The target was a SAM-dependent methyltransferase from Phytoplasma. Its binding site combined a helical face carrying exposed aromatic and polar side chains with a neighbouring strand and loops. The starting design was a 73-residue minibinder with three helices.

Target sequence: MFDFEKEKRLKKLKKYAQENKIPIIQDQGLALLLDVISQNKIKNILEIGTAIGYSALAMSSLTTKIDTLERDFINYNLAKNFLKETPYHINVIWAEALIYPTCNLKNYDLIFIDAAKAQYQKLFYKYVPLLKKQGIIIFDNLNLSCFKKAKTTKNNKGIFKKMHIFQTFLTNHPDFTTTFQDVGDGLIISYLKKNLVILKKPPKK

Starting binder sequence: MSRANELFDRFKSVIETAASKNEDVDSLFDDLLAEFKKENGSPKLPPGFESDFREAIRQLYEQLKVLQAEARQ

Folding the sequences together gives this model.
Amino acid sequence: MFDFEKEKRLKKLKKYAQENKIPIIQDQGLALLLDVISQNKIKNILEIGTAIGYSALAMSSLTTKIDTLERDFINYNLAKNFLKETPYHINVIWAEALIYPTCNLKNYDLIFIDAAKAQYQKLFYKYVPLLKKQGIIIFDNLNLSCFKKAKTTKNNKGIFKKMHIFQTFLTNHPDFTTTFQDVGDGLIISYLKKNLVILKKPPKK
Amino acid sequence: MSRANELFDRFKSVIETAASKNEDVDSLFDDLLAEFKKENGSPKLPPGFESDFREAIRQLYEQLKVLQAEARQ
């Protein structure tokens, strides 16, 4: 009964996103994200990139608490309305994640970033200090398949280079174990190592 | 795309100035709402939209006041 109402709302959100060409996480990527949440018993979640609230709702349960940031006011307002009167603890915040004051936020078991790919390294530096011990940060690795289908442009070339640099940065990061999962649009999953060195002053770049 | 990003930056600039002067952000609401409607061509405003918009503007104002306080340190 309870899961049925969540699934009904998820179908409505998915239909709305498809009809209005609003990008949402693909089914295979979502399934992997939900498996990570279940297997790691994740409770406190930060999402960067709410869109209309599809993944926020999918990640919710009665035991999770989600803070989710959205820059686009129309999407923010849609997400608030779609999530209205659900029993889940989802806090939708209208904000630009690159400037949002992190002192207003909590510490999280999971940080899920589904935002402008060119900003992923900046977002990593800004938000990784909010991870709890053994925390997980996940990036939606959108568009490697799309770049293969699209003709190269000035914008595509720069984004592709930034994504490659970011993937190399994560692979070599001393505090994280990173896997690259080629399902859906792909997910980058970085696990904070058990012997955490406290990240007091991240690099400014 | 570009309009949504540009509108956020314009609202941020206006509200940031009000926050730095400790001015009442509610005095800006009608102008900001009019600009939002103009940029989005919206006959589709659901019931309660203006209340949600006003609350969102106040939240942005408070975010910017926090950032300004942090910059003074």

All structures and binding outcomes were predicted from modelled interfaces, and none was measured. Each mutant was compared with the parent sequence, meaning the best design up to that point. All substitutions were in the binder; residues cited with numbers up to 67 belong to the binder, and those from 71 onward to the target.

## Mutant 1: F8L+F36W

Carrying F8L+F36W, the binder was predicted to attach less firmly. In the parent sequence, Phe8 of helix 1 lay against target Arg71, Trp94, Ala95 and Glu96, while Phe36 of helix 2 met Phe73 and Ile74. The mutant could not be placed reliably on the target. Leucine may have underfilled one site or tryptophan crowded the other, but their effects could not be separated.

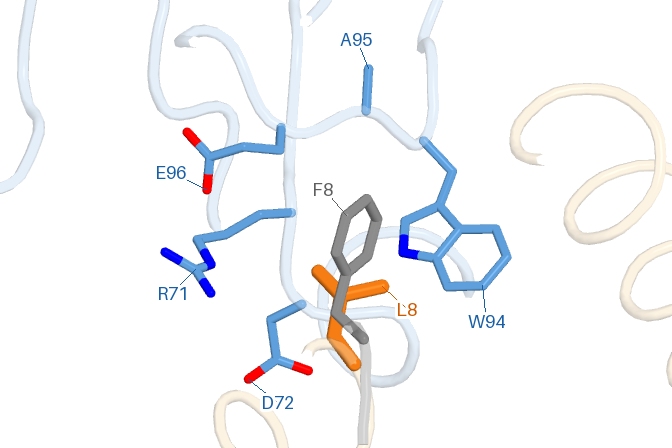
F8L near target Arg71, Trp94, Ala95 and Glu96, with the old side chain in gray, the new one in orange and target residues in blue. In every panel, a dashed line is a polar contact in that particular model; a bond that most other predictions lack is treated as absent in the text.

## Mutant 2: S42E+D52N

Predicted binding after S42E+D52N was greatly improved. Loop position 42 made no persistent target contact as serine or glutamate. In helix 3, Asp52 had only grazed target Asn77 and Asn81, whereas Asn52 hydrogen-bonded to both, and binder Glu55 gained a salt bridge to Lys80. An amide can both donate and accept hydrogen bonds, which plausibly suited the two asparagines, although neither substitution was tested alone. Both were carried forward.

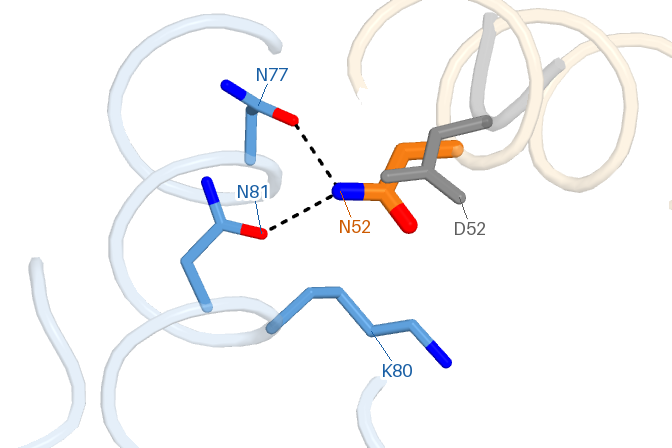
D52N with target Asn77, Lys80 and Asn81.

## Mutant 3: V14I+F53L

The V14I+F53L variant was expected to bind far less strongly. Val14 of helix 1 had no lasting target contact, while Phe53 of helix 3 rested on target Phe73. No dependable binding mode emerged for the mutant. Loss of the aromatic pairing or disturbed packing within the binder could have been responsible.

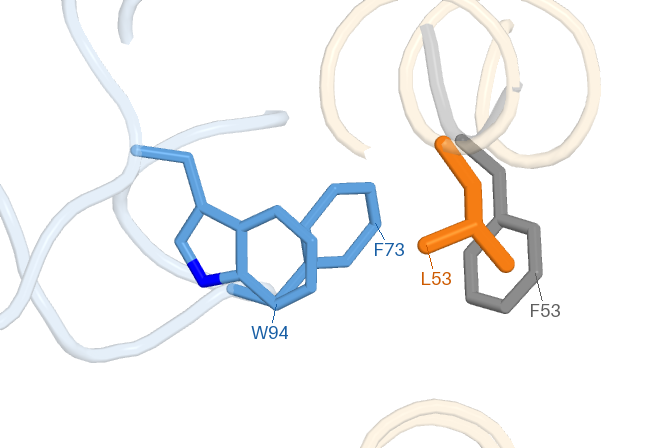
F53L with target Phe73 and Trp94.

## Mutant 4: L67M

In our computational screen, L67M was predicted to weaken binding. Leu67, late in helix 3, touched target Pro101; methionine kept that contact and also reached Ile99. The added contact did not account for the decline, though a more flexible side chain may have been costlier to hold in place.

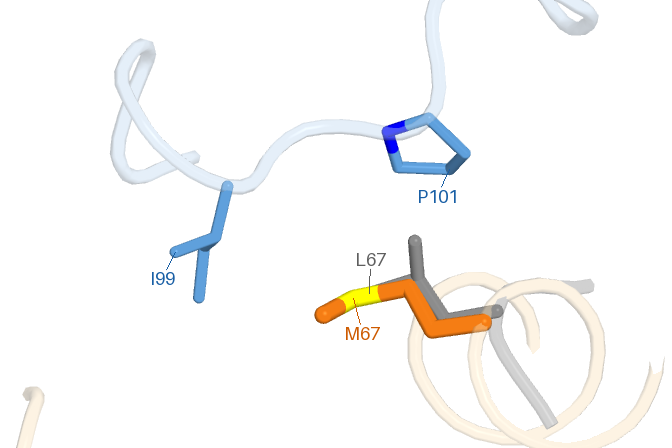
L67M with target Ile99 and Pro101.

## Mutant 5: S51E

Modelled affinity after S51E improved. Neither serine nor glutamate at this helix 3 position engaged the target consistently, but neighbouring Asn52 gained a packing contact with target Lys80. The benefit was probably indirect, perhaps because glutamate favours a helix more than serine does. S51E joined the parent sequence.

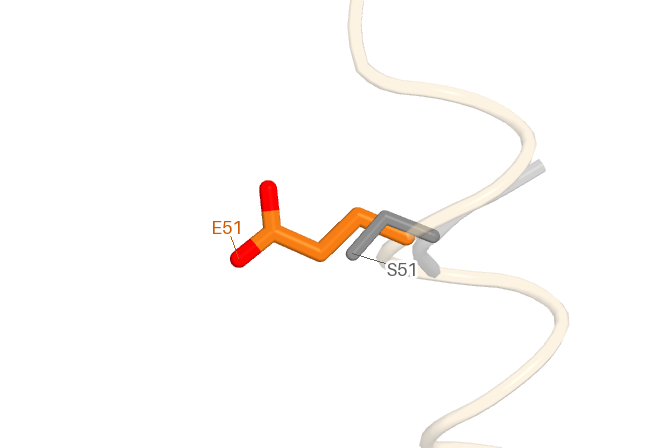
S51E, with no target residue close enough to be drawn.

## Mutant 6: L64Q

With L64Q, the binder was predicted to hold the target far less firmly. Position 64 of helix 3 had no stable target contact before or after the change, yet binder Leu60 lost its packing on Trp94, and Asn52 its packing on Lys80. Leu64 may have supported the binder's hydrophobic core, a role for which polar glutamine is poorly suited.

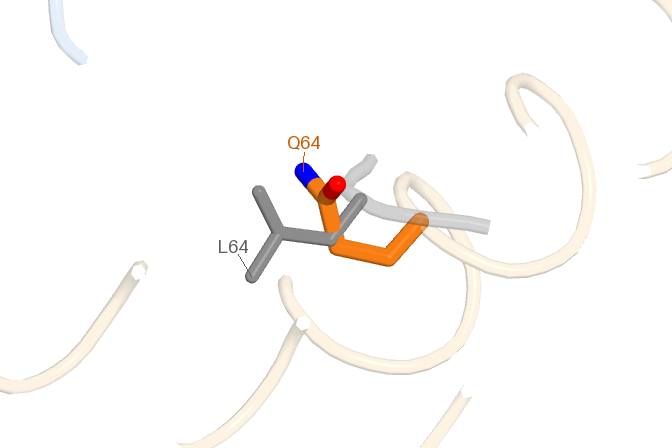
L64Q, with no target residue near enough to appear.

## Mutant 7: V66L

Computed binding after V66L was sharply reduced. Val66 of helix 3 sat against target Pro101, and leucine reached both Pro101 and Cys103. Meanwhile, binder Gln59 lost its hydrogen bond to the Trp94 backbone, and Asn52 no longer packed against Lys80. The longer side chain may have pushed the helix out of its preferred position.

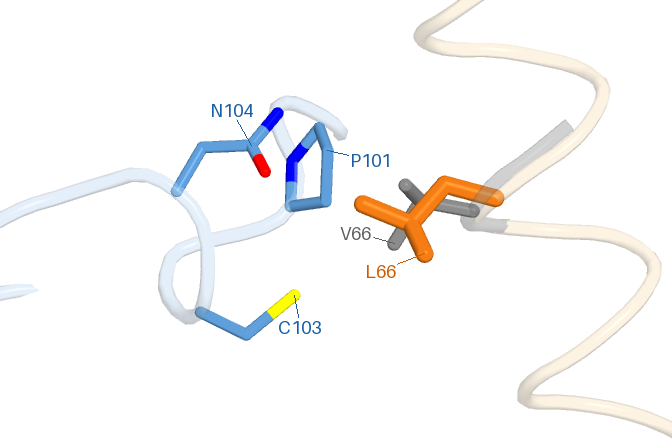
V66L with target Pro101, Cys103 and Asn104.

## Mutant 8: E55Q

The E55Q variant was predicted to bind less strongly. The salt bridge from Glu55 of helix 3 to target Lys80 became a neutral hydrogen bond. Because the two side chains are similar in size and shape, the result suggested that the negative charge itself was useful opposite the lysine.

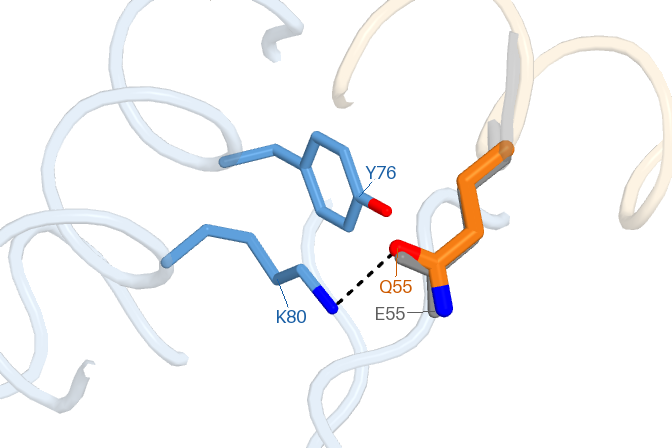
E55Q with target Tyr76 and Lys80.

## Mutant 9: F53L

In the screen, F53L alone was predicted to weaken binding severely. Leucine still touched target Phe73, and the backbone of binder Pro47 gained a hydrogen bond to Asn81. However, binder Phe11 lost contact with Trp94, and Phe49 with Asn77. The full aromatic ring apparently helped to seat the surrounding interface. F53L thus did not need V14I to cause a large predicted loss.

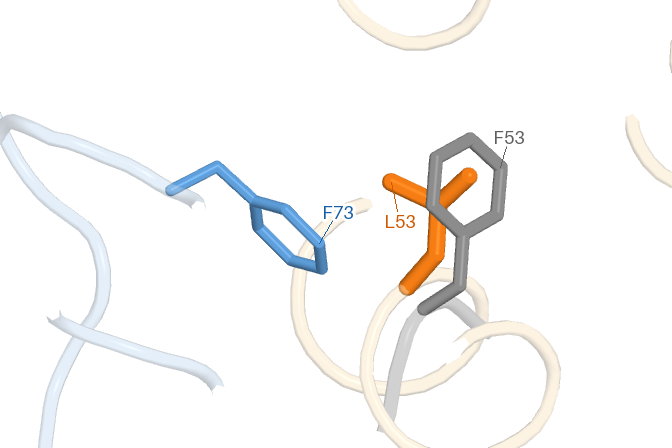
F53L with target Phe73.

## Mutant 10: I57N

Predicted affinity after I57N fell steeply. Ile57 of helix 3 had packed against target Trp94, and the asparagine mutant had no reliably modelled position on the target. A small polar amide was probably a poor replacement for a branched hydrocarbon against the broad indole ring.

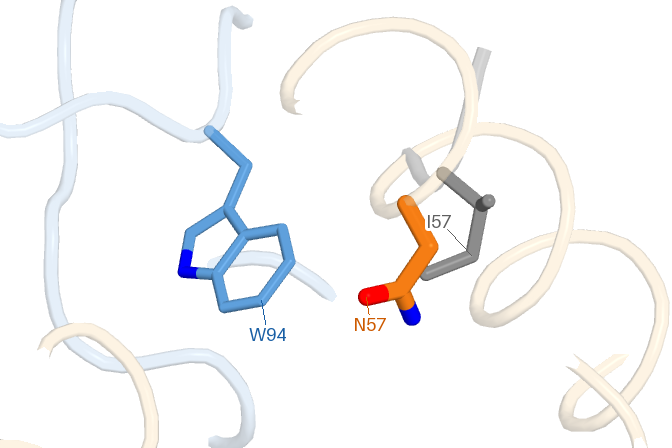
I57N with target Trp94.

## Mutant 11: F49A

Bearing F49A, the binder was expected to attach much less firmly. Phe49, early in helix 3, had covered target Phe73 and Asn77, whereas alanine scarcely reached either. A methyl group was presumably too small to replace the surface buried by the ring.

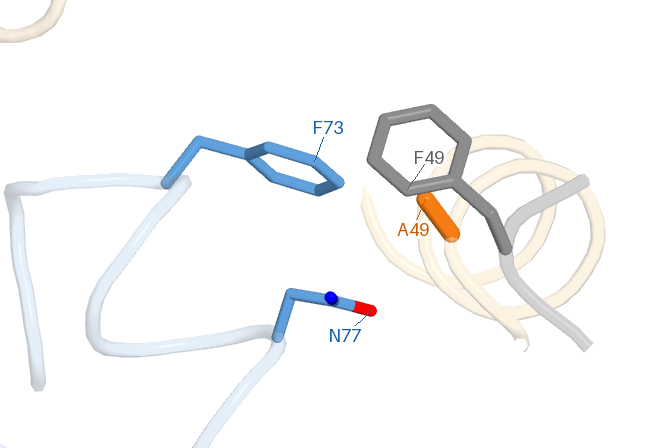
F49A with target Phe73 and Asn77.

## Mutant 12: N5A

Binding after N5A was improved in the model. Asn5 of helix 1 had made a backbone hydrogen bond to target Arg71; alanine instead packed against that residue. Binder Asn52 lost its packing on Lys80, so that contact was evidently dispensable. Alanine's strong helix preference and compact fit beside the arginine may explain the gain. N5A was retained in the parent sequence.

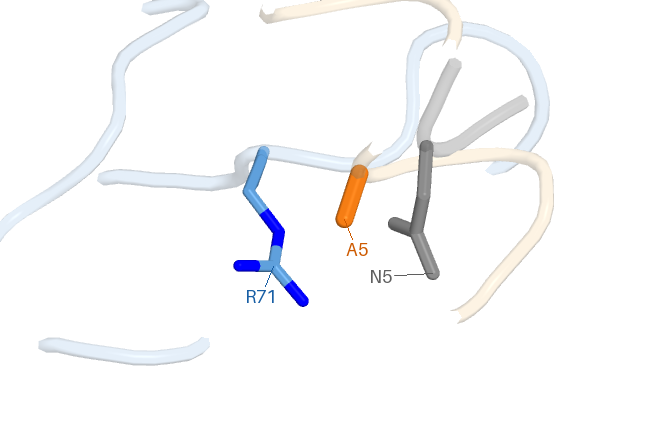
N5A with target Arg71.

## Mutant 13: A5D

The A5D variant was predicted to bind more weakly. Aspartate preserved the packing against target Arg71 and added a salt bridge to it, so the contacts did not explain the result. Like asparagine, aspartate is less favourable in a helix than alanine, and the cost of stripping water from its charge may have outweighed the ion pair.

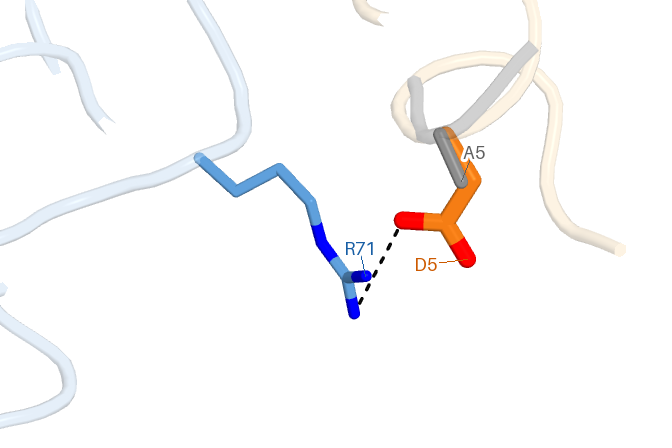
A5D with target Arg71.

## Mutant 14: D9N

Our screen predicted that D9N would leave binding about unchanged. Asp9 of helix 1 had formed a salt bridge with target Arg71 in the starting design but had no regular contact in the current parent sequence. Asn9 touched Ile99, and nearby binder residues exchanged partners: Ala4 gained Arg71, Ala5 moved from Arg71 to Glu96, Phe8 moved from Arg71 to Ile99, and Lys12 lost Ile99. These changes appeared to balance, and the substitution was not kept.

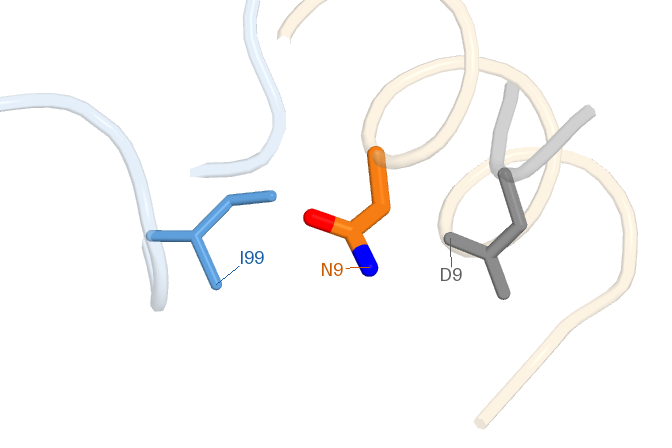
D9N with target Ile99.

## Mutant 15: V66A

Computed affinity after V66A was essentially unchanged. Alanine gave up the contact with target Pro101, binder Gln59 lost its hydrogen bond to Trp94, and the helix 1 contacts around Arg71 rearranged. Position 66 therefore seemed to tolerate a smaller side chain better than a larger one. The Gln59 bond, also lost with V66L, was unlikely by itself to explain that earlier decline. The parent sequence kept Val66.

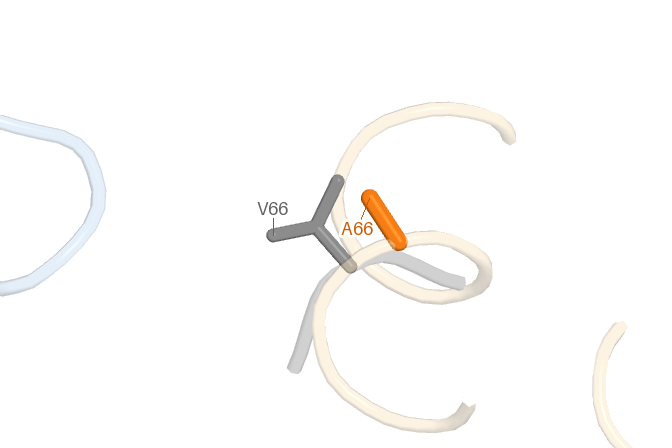
V66A, with the old binder laid onto the new pose and no target residue close enough to be drawn.

## Mutant 16: I57E

Carrying I57E, the binder was predicted to attach far less firmly. Glutamate did not maintain isoleucine's contact with target Trp94. Binder Ala5 and Phe8 lost Arg71, and Phe49 lost Asn77, while new contacts formed elsewhere, including Leu7 with Trp94. Together with I57N, this suggested that position 57 needed a hydrophobic side chain.

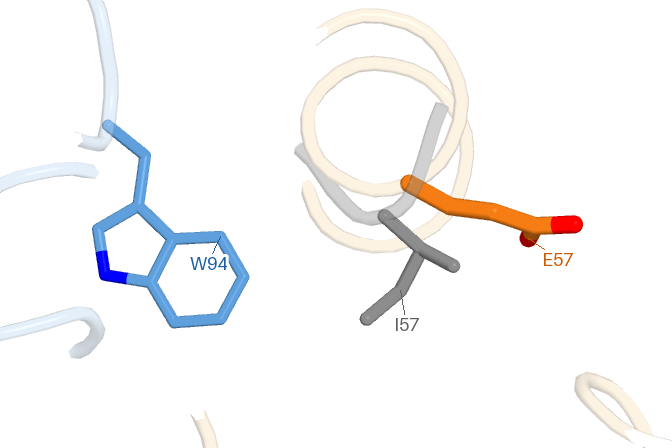
I57E with target Trp94.

## Mutant 17: L60Y

Predicted binding after L60Y was reduced. Both leucine and tyrosine at this helix 3 position lay against target Trp94, but helix 1 contacts shifted. Binder Ala4 lost Asp72, and Ala5 and Phe8 lost Arg71, while Phe8 gained Phe73 and Lys12 gained Trp94. The bulkier ring may have displaced helix 1 from a better fit.

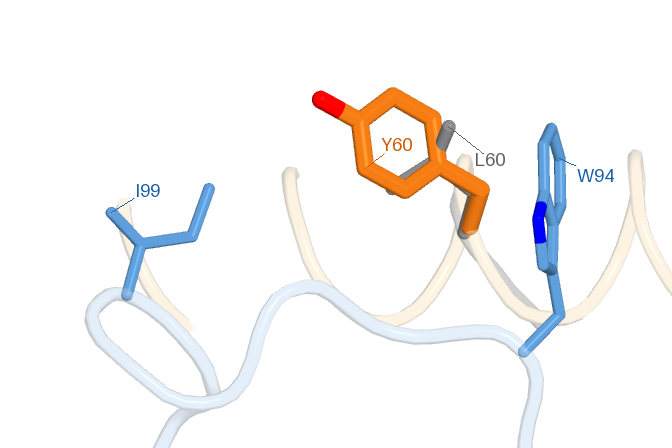
L60Y with target Trp94 and Ile99.

## Mutant 18: S2E

The S2E variant was expected to bind less strongly. Ser2, in the N-terminal loop, had only brushed target Arg71. Glutamate formed no lasting contact despite its complementary charge, and binder Ala5 lost its packing on Arg71. Serine often caps the start of a helix, so its removal may have loosened helix 1.

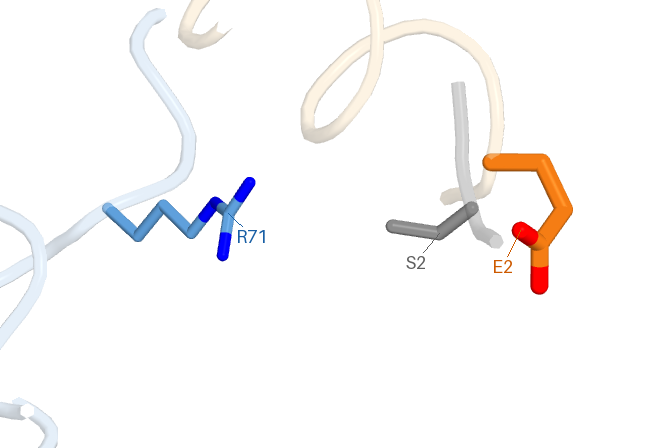
S2E with target Arg71.

## Final design and requirements of the site

The best design was mutant 12, which combined N5A+S42E+S51E+D52N. It had a confidently modelled interface and was predicted to bind far better than the starting design.

Final binder sequence: MSRAAELFDRFKSVIETAASKNEDVDSLFDDLLAEFKKENGEPKLPPGFEENFREAIRQLYEQLKVLQAEARQ

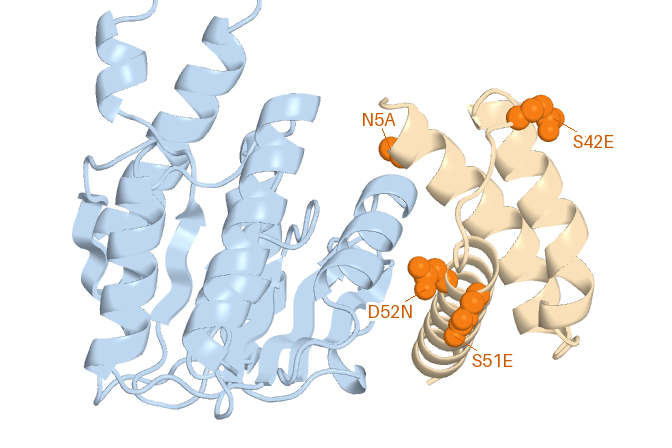
The final complex, with the target in pale blue, the binder in pale orange and side chains that differ from the start as orange spheres.

The predictions favoured a closely fitted hydrophobic surface over target Phe73 and Trp94. Binder Phe49 and Phe53 supplied aromatic rings against Phe73, while Ile57 and Leu60 supplied aliphatic side chains against Trp94. Phe8, Phe11, Phe36 and Ala56 completed this surface, although their separate contributions were not established.

At the polar edge, the models favoured a negative charge at binder position 55 opposite target Lys80. An amide at position 52, gained together with S42E, paired with Asn77 and Asn81. Beside Arg71, alanine was preferred at position 5. Near Pro101, leucine was preferred to methionine at position 67, and valine or alanine suited position 66. Away from direct contact, the predictions favoured Ser2, Glu51 and hydrophobic Leu64.

The changes to avoid, according to the models, were smaller side chains at positions 49 and 53, polar ones at 57 and 64, added bulk at 60 and 66, and new acidic residues at 2 and 5. An extra contact or salt bridge did not in itself signal stronger predicted binding.